# Fitting an antibody to a helical patch of charged and nonpolar side chains

A surface that mixes charged and nonpolar side chains makes two demands of a binder. Its oily parts favor being covered, while its charges are costly to take out of water unless they find polar partners. A helical patch on our target, an antibiotic biosynthesis monooxygenase from Alphaproteobacteria, poses this problem to an antibody Fv. Every structure and binding outcome here comes from prediction, not measurement.

Target sequence: MSGLVITVDFTIKPGCMSAFRQLMDANAIASCRDEPGCRRFDVLVPADDADRIFLYEIYDDRAAFEAHLKSPHFIRFDRDSADLVLDKRVAQFTLACEGSRT

Starting antibody: VH: QVQLQQSGPRLVRPSQTLSLTCAISGDSVSSRHIYWSWIRQSPSRGLEWLGRTFYIYIWFNDYAVSVKSRITVNPDTSRNQFTLQLNSVTPEDTALYYCARAVLGDKVVSVYFDYWGQGTLVTVSS VL: QSALTQPASVSGSPGQSITISCTGTSSSGVYMDYVSWYQQHPDKAPKVLLYEVSKRLSGVSSRFSGSKSGNTASLTISGLQAEDQADYHCSSIDSSYLPVFGGGTKLTVL

A model of the two together, with the target as the first chain:
């Protein structure tokens, strides 16, 4: 089944990671819980940089991603985290193959 | 200081399209987390929220169920304004129309209307 | 019917305190923690007084205060003055996070 993949690479202000993680983890949990079109929302910690967070997100399609941007939990995250973030780089992919163990 | 200036015709015939414009100064129609809204007022219905356009990395619209099949609200970033189009009007659409800016409160998804246009009384009749 | 119910009118004498109610029905799904209040003088656009039940906008007199109990939010005007004579509207959001307004209350200052 095809899907839309979003990746986000955050650079977080020094000293702000704990606050950022509280907001981001809540957003990730709510995205999978409350969005029918969110298949996966992973918060990844890079092994070699304490001030970076990487997101791996899978949505059913573009409409599902647009619903995410409009969701209360995303709006809350985006407003409350704005002052914690130095840089945000977003990339978009089509899910060509998912190596599921099912 | 934010100001909203409305323009558009005051008389519209039944079955035609009501079109109004709201010009913005002191803010941008593309400001993130700002909701650009249309609200109307009549003696029988009081204030009635109609719809909004807003930008959160992409453009969104929300419309009241009562008018959803007939309404369009569009931003115009080049003129820093937004418009109302209401199709197939009847005399029941006669009202005082306001544009308004809505902003987020401290609690997420809470909104309130902090700036309003001057109002445009639109009469729908033959 | 409106999802938010207000009395059609209230009255008071100068110097008194008055309260205007705004009640959501339990079946309507309206979030009463997000109530905002607007004052509207004749031939004028509404002006926001309070948001989130009790938070006062800058420049709004401290004579205006708000509270909530259960599904009812209240606007209280203390030290009533002639210029307080106006229509008062409450607003909040419904279960789809869309704005709704109460029917409005006309305040007469005797």

Antibody residues carry H: for the heavy chain or L: for the light chain, while target residues have no prefix. Numbering is sequential along each chain. Each trial modifies the best design so far, called the reference, and is compared with it.

## H:Y57G and L:Y97R

Does the version with H:Y57G and L:Y97R bind better than the starting reference? No, predicted binding declines sharply. In the reference, H:Tyr57 lies against Phe74 and Asp78 and hydrogen-bonds to the latter, while L:Tyr97 rests on Pro72. The variant cannot be placed reliably on the target. Losing either ring could be costly, but the two effects cannot be separated.

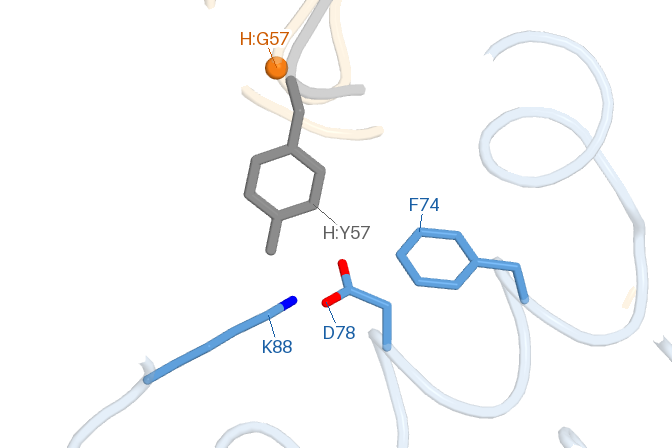
H:Y57G overlaid on the reference pose near Phe74, Asp78 and Lys88, with the old side chain gray, the new residue orange and target residues blue. Here and below, any dashes link polar atoms that lie close in one sampled model; a bond that most other predictions lack is treated as absent in the text.

## H:L104W

How does H:L104W change affinity? It is predicted to lower it greatly. H:Leu104, in the CDR-H3 loop, touches Ile75, and the tryptophan version has no dependable bound model. Both side chains are hydrophobic, which suggests that the trouble is the size or shape of the indole ring.

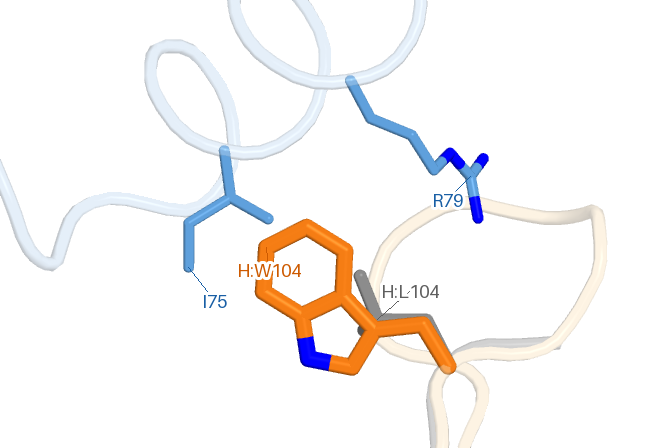
H:L104W overlaid on the reference pose beside Ile75 and Arg79.

## H:F54V

Does H:F54V reduce affinity? Yes, modelled affinity falls. H:Phe54 sits against Lys70, whereas the valine variant's placement is uncertain. An aromatic ring can cover the long hydrocarbon stem of a lysine, and valine may be too short to do so.

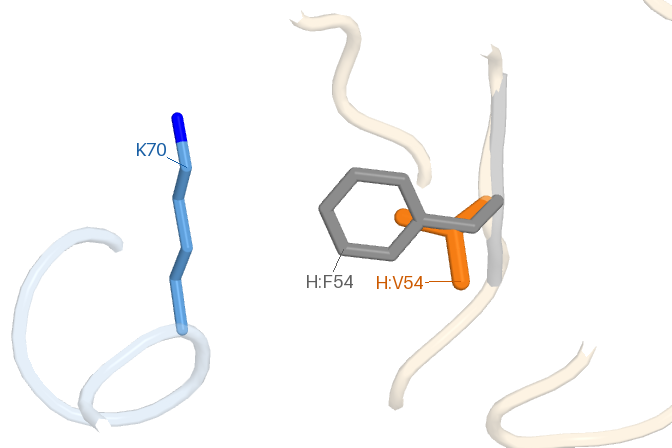
H:F54V overlaid on the reference pose beside Lys70.

## H:D106S

What is the binding outcome of H:D106S? Predicted binding is severely impaired. H:Asp106 hydrogen-bonds to Arg79 through its backbone, and with serine no convincing complex emerges. Serine has the same backbone atoms, so that contact does not explain the loss. Aspartate may help shape the loop or offer a favorable charge near the target's arginines.

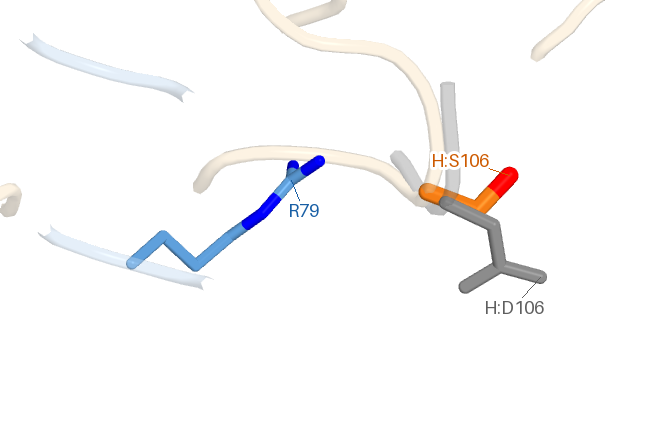
H:D106S beside Arg79.

## H:D106N

Does H:D106N improve on the reference? No, computed binding drops steeply. The backbone bond to Arg79 again gives way to an uncertain pose. Asparagine is close to aspartate in shape but neutral, so together with the serine result this suggests that the negative charge matters.

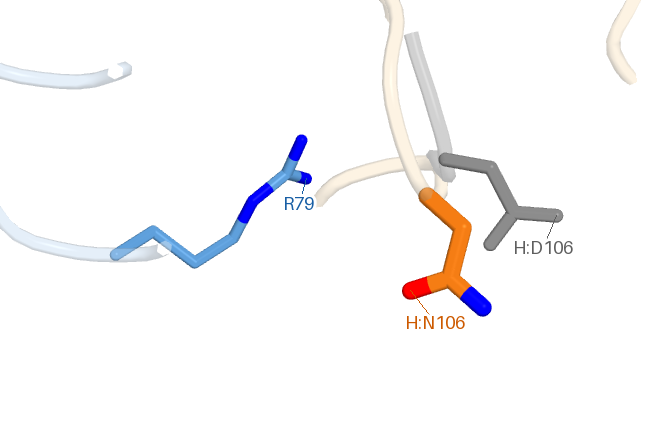
H:D106N overlaid on the reference pose beside Arg79.

## H:I56S and H:L104I

How do H:I56S and H:L104I together change affinity? They are predicted to raise it, and both replacements enter the reference. H:Ile56 leans on Ile75, whereas the new serine hydrogen-bonds to the backbone of Leu69. H:Ile104 keeps leucine's contact with Ile75 and adds both packing and a backbone hydrogen bond with Arg79. H:His33 also picks up Arg79, touching it and bonding to its backbone. These added contacts may explain the gain, though neither replacement can be credited alone.

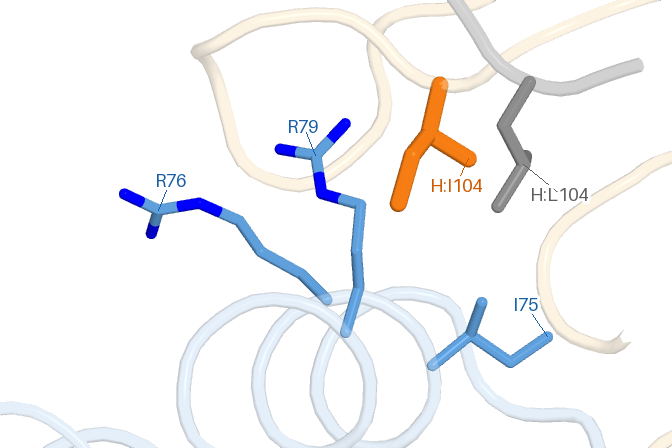
H:L104I beside Ile75, Arg76 and Arg79.

## H:F60M and H:G105A

Do H:F60M and H:G105A reduce affinity? Yes, by a wide margin in the prediction. H:Phe60 covers Glu66, Leu69 and Lys70, and the backbone of H:Gly105 bonds to Arg79. The variant yields no trustworthy arrangement. Alanine might disturb a turn that needs glycine's flexibility, but methionine could also be responsible.

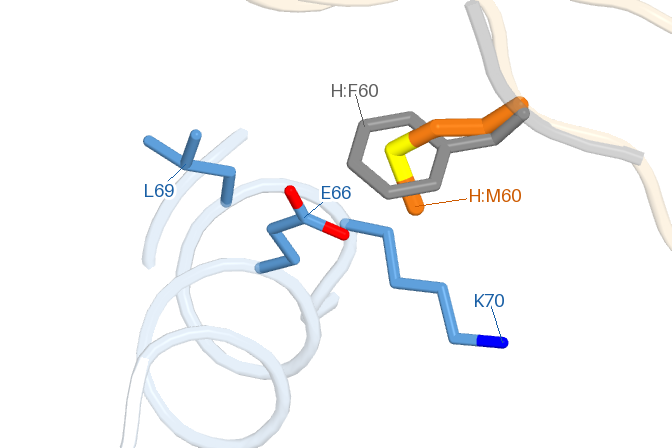
H:F60M overlaid on the reference pose near Glu66, Leu69 and Lys70.

## H:F60L

What does H:F60L do to binding? Predicted binding improves, and this becomes the reference. Leucine meets the same three residues as phenylalanine, Glu66, Leu69 and Lys70, but the surroundings shift. H:Tyr57 reaches Lys88, H:Ile58 reaches Phe65, and the backbone of H:Asn61 bonds to Lys70. In exchange, H:His33 loses its Ile75 contact and its bond to the Arg79 backbone, and H:Ser56 loses its bond to Leu69. A more compact hydrophobic side chain may let CDR-H2 settle better against the helix.

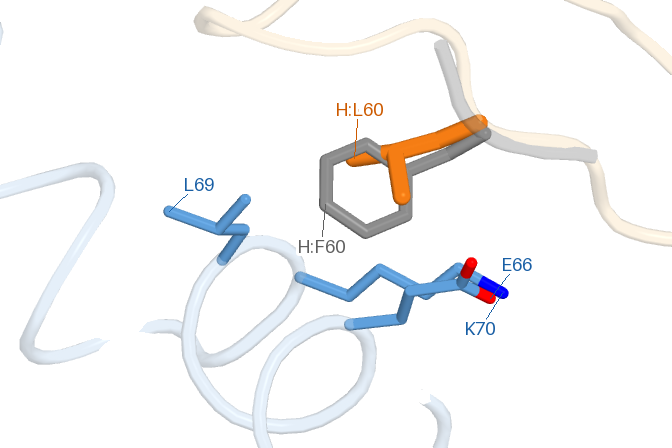
H:F60L near Glu66, Leu69 and Lys70, with the previous binder overlaid on the new pose.

## H:L60R

Does the H:L60R version bind better than the reference? No, it is expected to bind far more weakly. Leucine's contacts with Glu66, Leu69 and Lys70 are replaced by no reliable binding mode. Although arginine could in principle pair with Glu66, it would also bring a long, positive side chain near Lys70 and nonpolar Leu69, a likely mismatch.

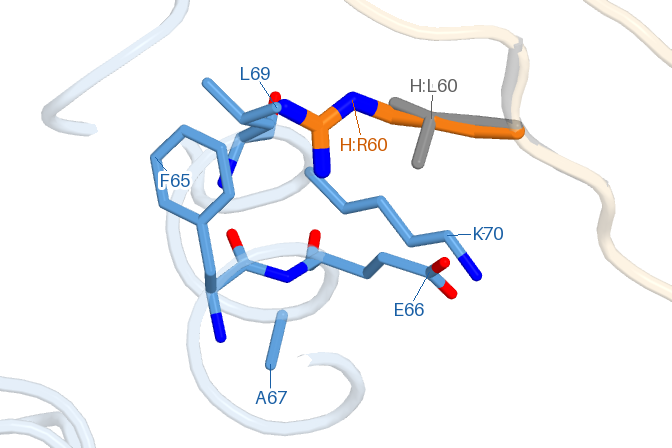
H:L60R overlaid on the reference pose near Phe65, Glu66, Ala67, Leu69 and Lys70.

## H:L60K and L:Y97M

How do H:L60K and L:Y97M affect affinity? They lower the computed affinity drastically. The replacements remove the leucine over Glu66, Leu69 and Lys70 and the tyrosine on Pro72, and the resulting complex is too uncertain to interpret. Lysine may share arginine's difficulty here, although the light-chain replacement could contribute.

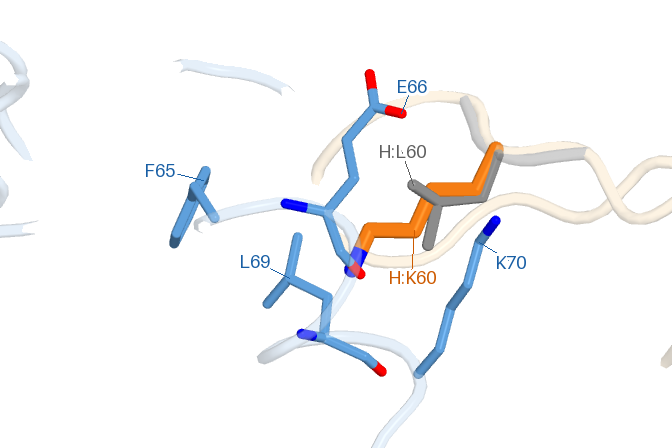
H:L60K overlaid on the reference pose near Phe65, Glu66, Leu69 and Lys70.

## H:K107D

Does H:K107D reduce affinity? No, it raises the predicted affinity and is carried into the reference. H:Lys107 has no consistent partner on the target, whereas aspartate forms a salt bridge with Arg76. Reversing the charge plausibly turns a repulsion from this arginine-bearing helix into an attraction.

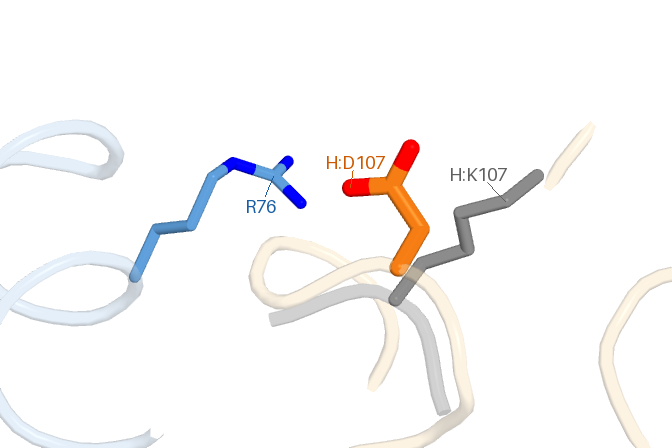
H:K107D beside Arg76.

## H:I104W

How does binding fare with H:I104W? It is heavily impaired in the model. In the current reference H:Ile104 only grazes Ile75 and Arg79, while tryptophan presses against both. H:Val108 also gains contact with Arg79, but H:Phe54 loses Lys70. The bulky ring may buy local contact at the expense of the fit elsewhere, in keeping with the earlier tryptophan trial.

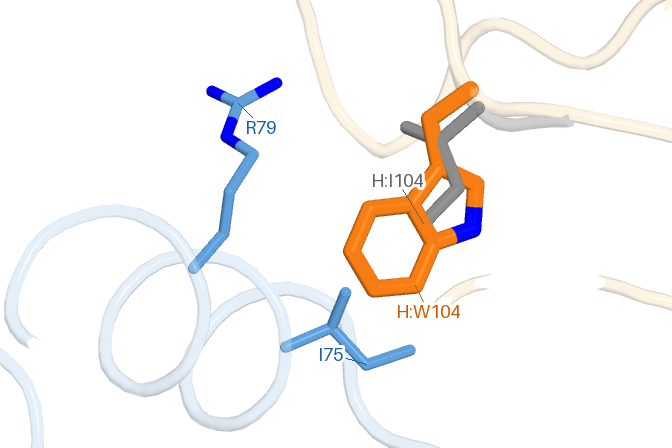
H:I104W beside Ile75 and Arg79.

## H:I58L

Does H:I58L improve binding over the reference? No, predicted binding is on a par, so isoleucine stays. Leucine preserves the contacts with Phe65 and Leu69 and adds one with Arg62. This position seems to accept either branching pattern, with no evident benefit from the extra contact.

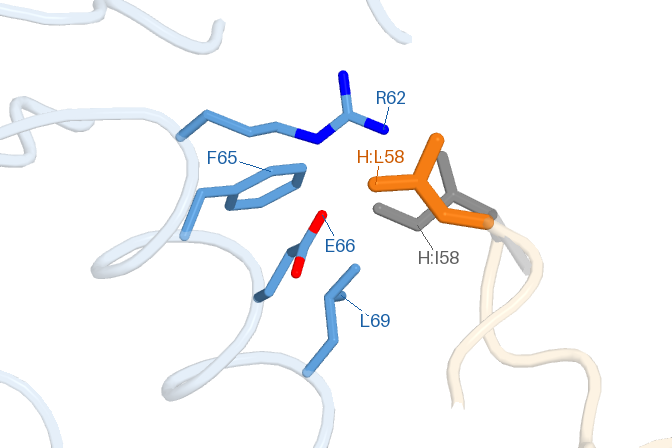
H:I58L near Arg62, Phe65, Glu66 and Leu69.

## H:V108W

How does H:V108W change affinity? It is expected to lower it greatly. H:Val108 nestles against Pro72, Ile75 and Arg76. Tryptophan keeps the last two but leaves Pro72 and extends to Arg79 and Asp80, while H:Gly105 and H:Asp106 lose their backbone bonds to Arg79. H:His33 and H:Ile104 gain contact with Ile75, and H:Ser56 bonds to Leu69 again, but these gains apparently cannot offset the disturbance to CDR-H3.

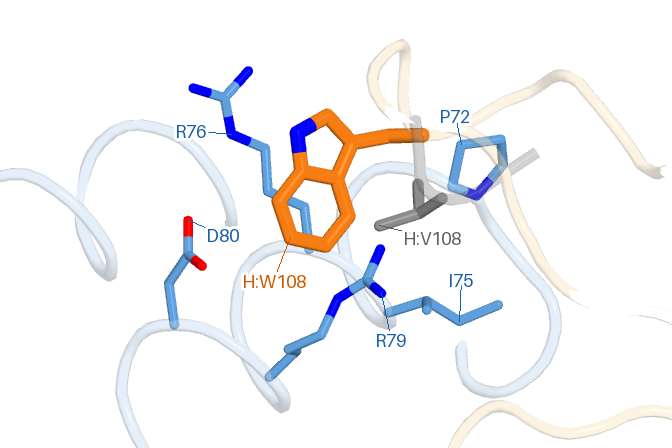
H:V108W near Pro72, Ile75, Arg76, Arg79 and Asp80.

## H:N61D

Does H:N61D reduce affinity? No, it leaves modelled affinity about as it is, and the reference keeps asparagine. Both residues hydrogen-bond to Lys70 through the backbone. The added charge forms no salt bridge, which may be why it makes little difference.

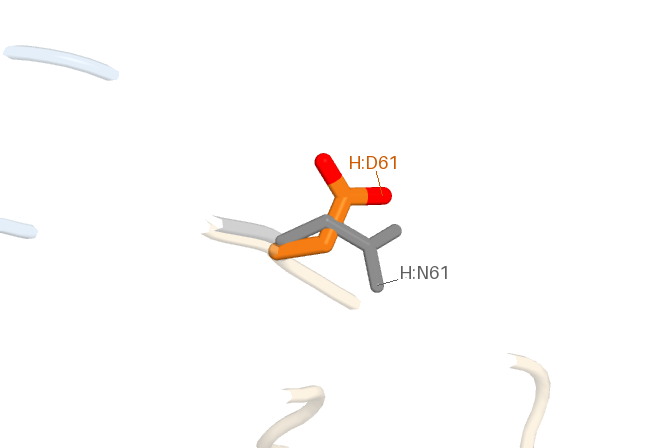
H:N61D, with no target residue close enough to be drawn.

## H:V108D

What is the binding outcome of H:V108D? Predicted binding is impaired, so valine stays. Aspartate remains against Arg76 and forms salt bridges with Arg76 and Arg79, but gives up Pro72 and Ile75. L:Tyr97 also loses Pro72, and H:Asp106 loses its backbone bond to Arg79. Contacts do return between H:His33 and Ile75, H:Ser56 and Leu69, and the H:Ile104 backbone and Arg79. Still, as with tryptophan, a compact nonpolar fit against Pro72 seems worth more than what replaces it.

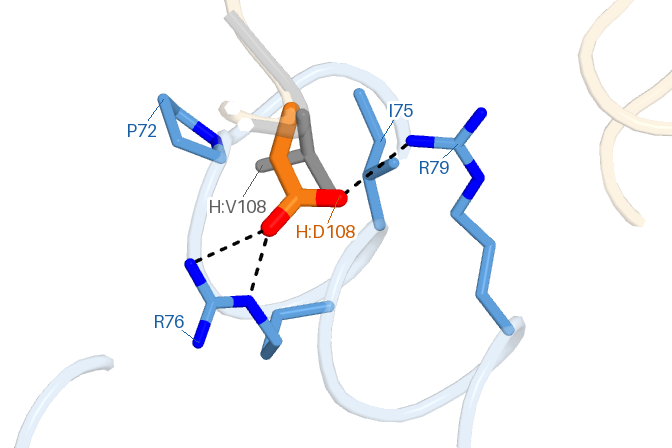
H:V108D near Pro72, Ile75, Arg76 and Arg79.

## What this target wants from a binder

The best design carries H:I56S, H:F60L, H:L104I and H:K107D. It is predicted to bind far better than the start, with a confidently modelled interface.

Final antibody: VH: QVQLQQSGPRLVRPSQTLSLTCAISGDSVSSRHIYWSWIRQSPSRGLEWLGRTFYSYIWLNDYAVSVKSRITVNPDTSRNQFTLQLNSVTPEDTALYYCARAVIGDDVVSVYFDYWGQGTLVTVSS VL: QSALTQPASVSGSPGQSITISCTGTSSSGVYMDYVSWYQQHPDKAPKVLLYEVSKRLSGVSSRFSGSKSGNTASLTISGLQAEDQADYHCSSIDSSYLPVFGGGTKLTVL

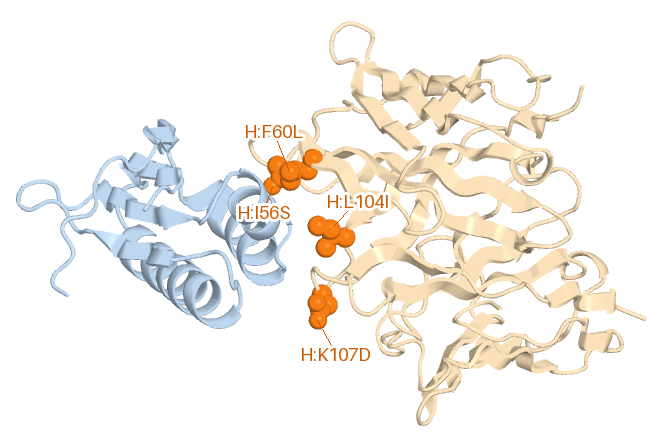
The whole final complex, with the target pale blue, the binder pale orange and side chains that differ from the start as orange spheres.

The predictions favor moderately sized hydrophobic side chains over the nonpolar patches: isoleucine or leucine at H:58 against Phe65 and Leu69, leucine at H:60 beside it, and valine at H:108 against Pro72 and Ile75. H:Val109 and L:Tyr97 also cover Pro72, and phenylalanine is preferred to valine at H:54, against Lys70. H:Ser56 and H:Ile104 are supported only as a pair.

Around this packing, the favored model matches charges: H:Arg32 with Asp78, H:Asp62 with Lys70, and H:Asp107 with Arg76. H:His33 hydrogen-bonds to Asp78, the H:61 backbone to Lys70, and the backbones of H:Gly105 and H:Asp106 to Arg79.

The predictions argue against tryptophan at H:104 or H:108, arginine and perhaps lysine at H:60, and serine or asparagine at H:106. They favor negative charge in CDR-H3 at H:106 and H:107, but not at H:108, where it displaces a nonpolar contact.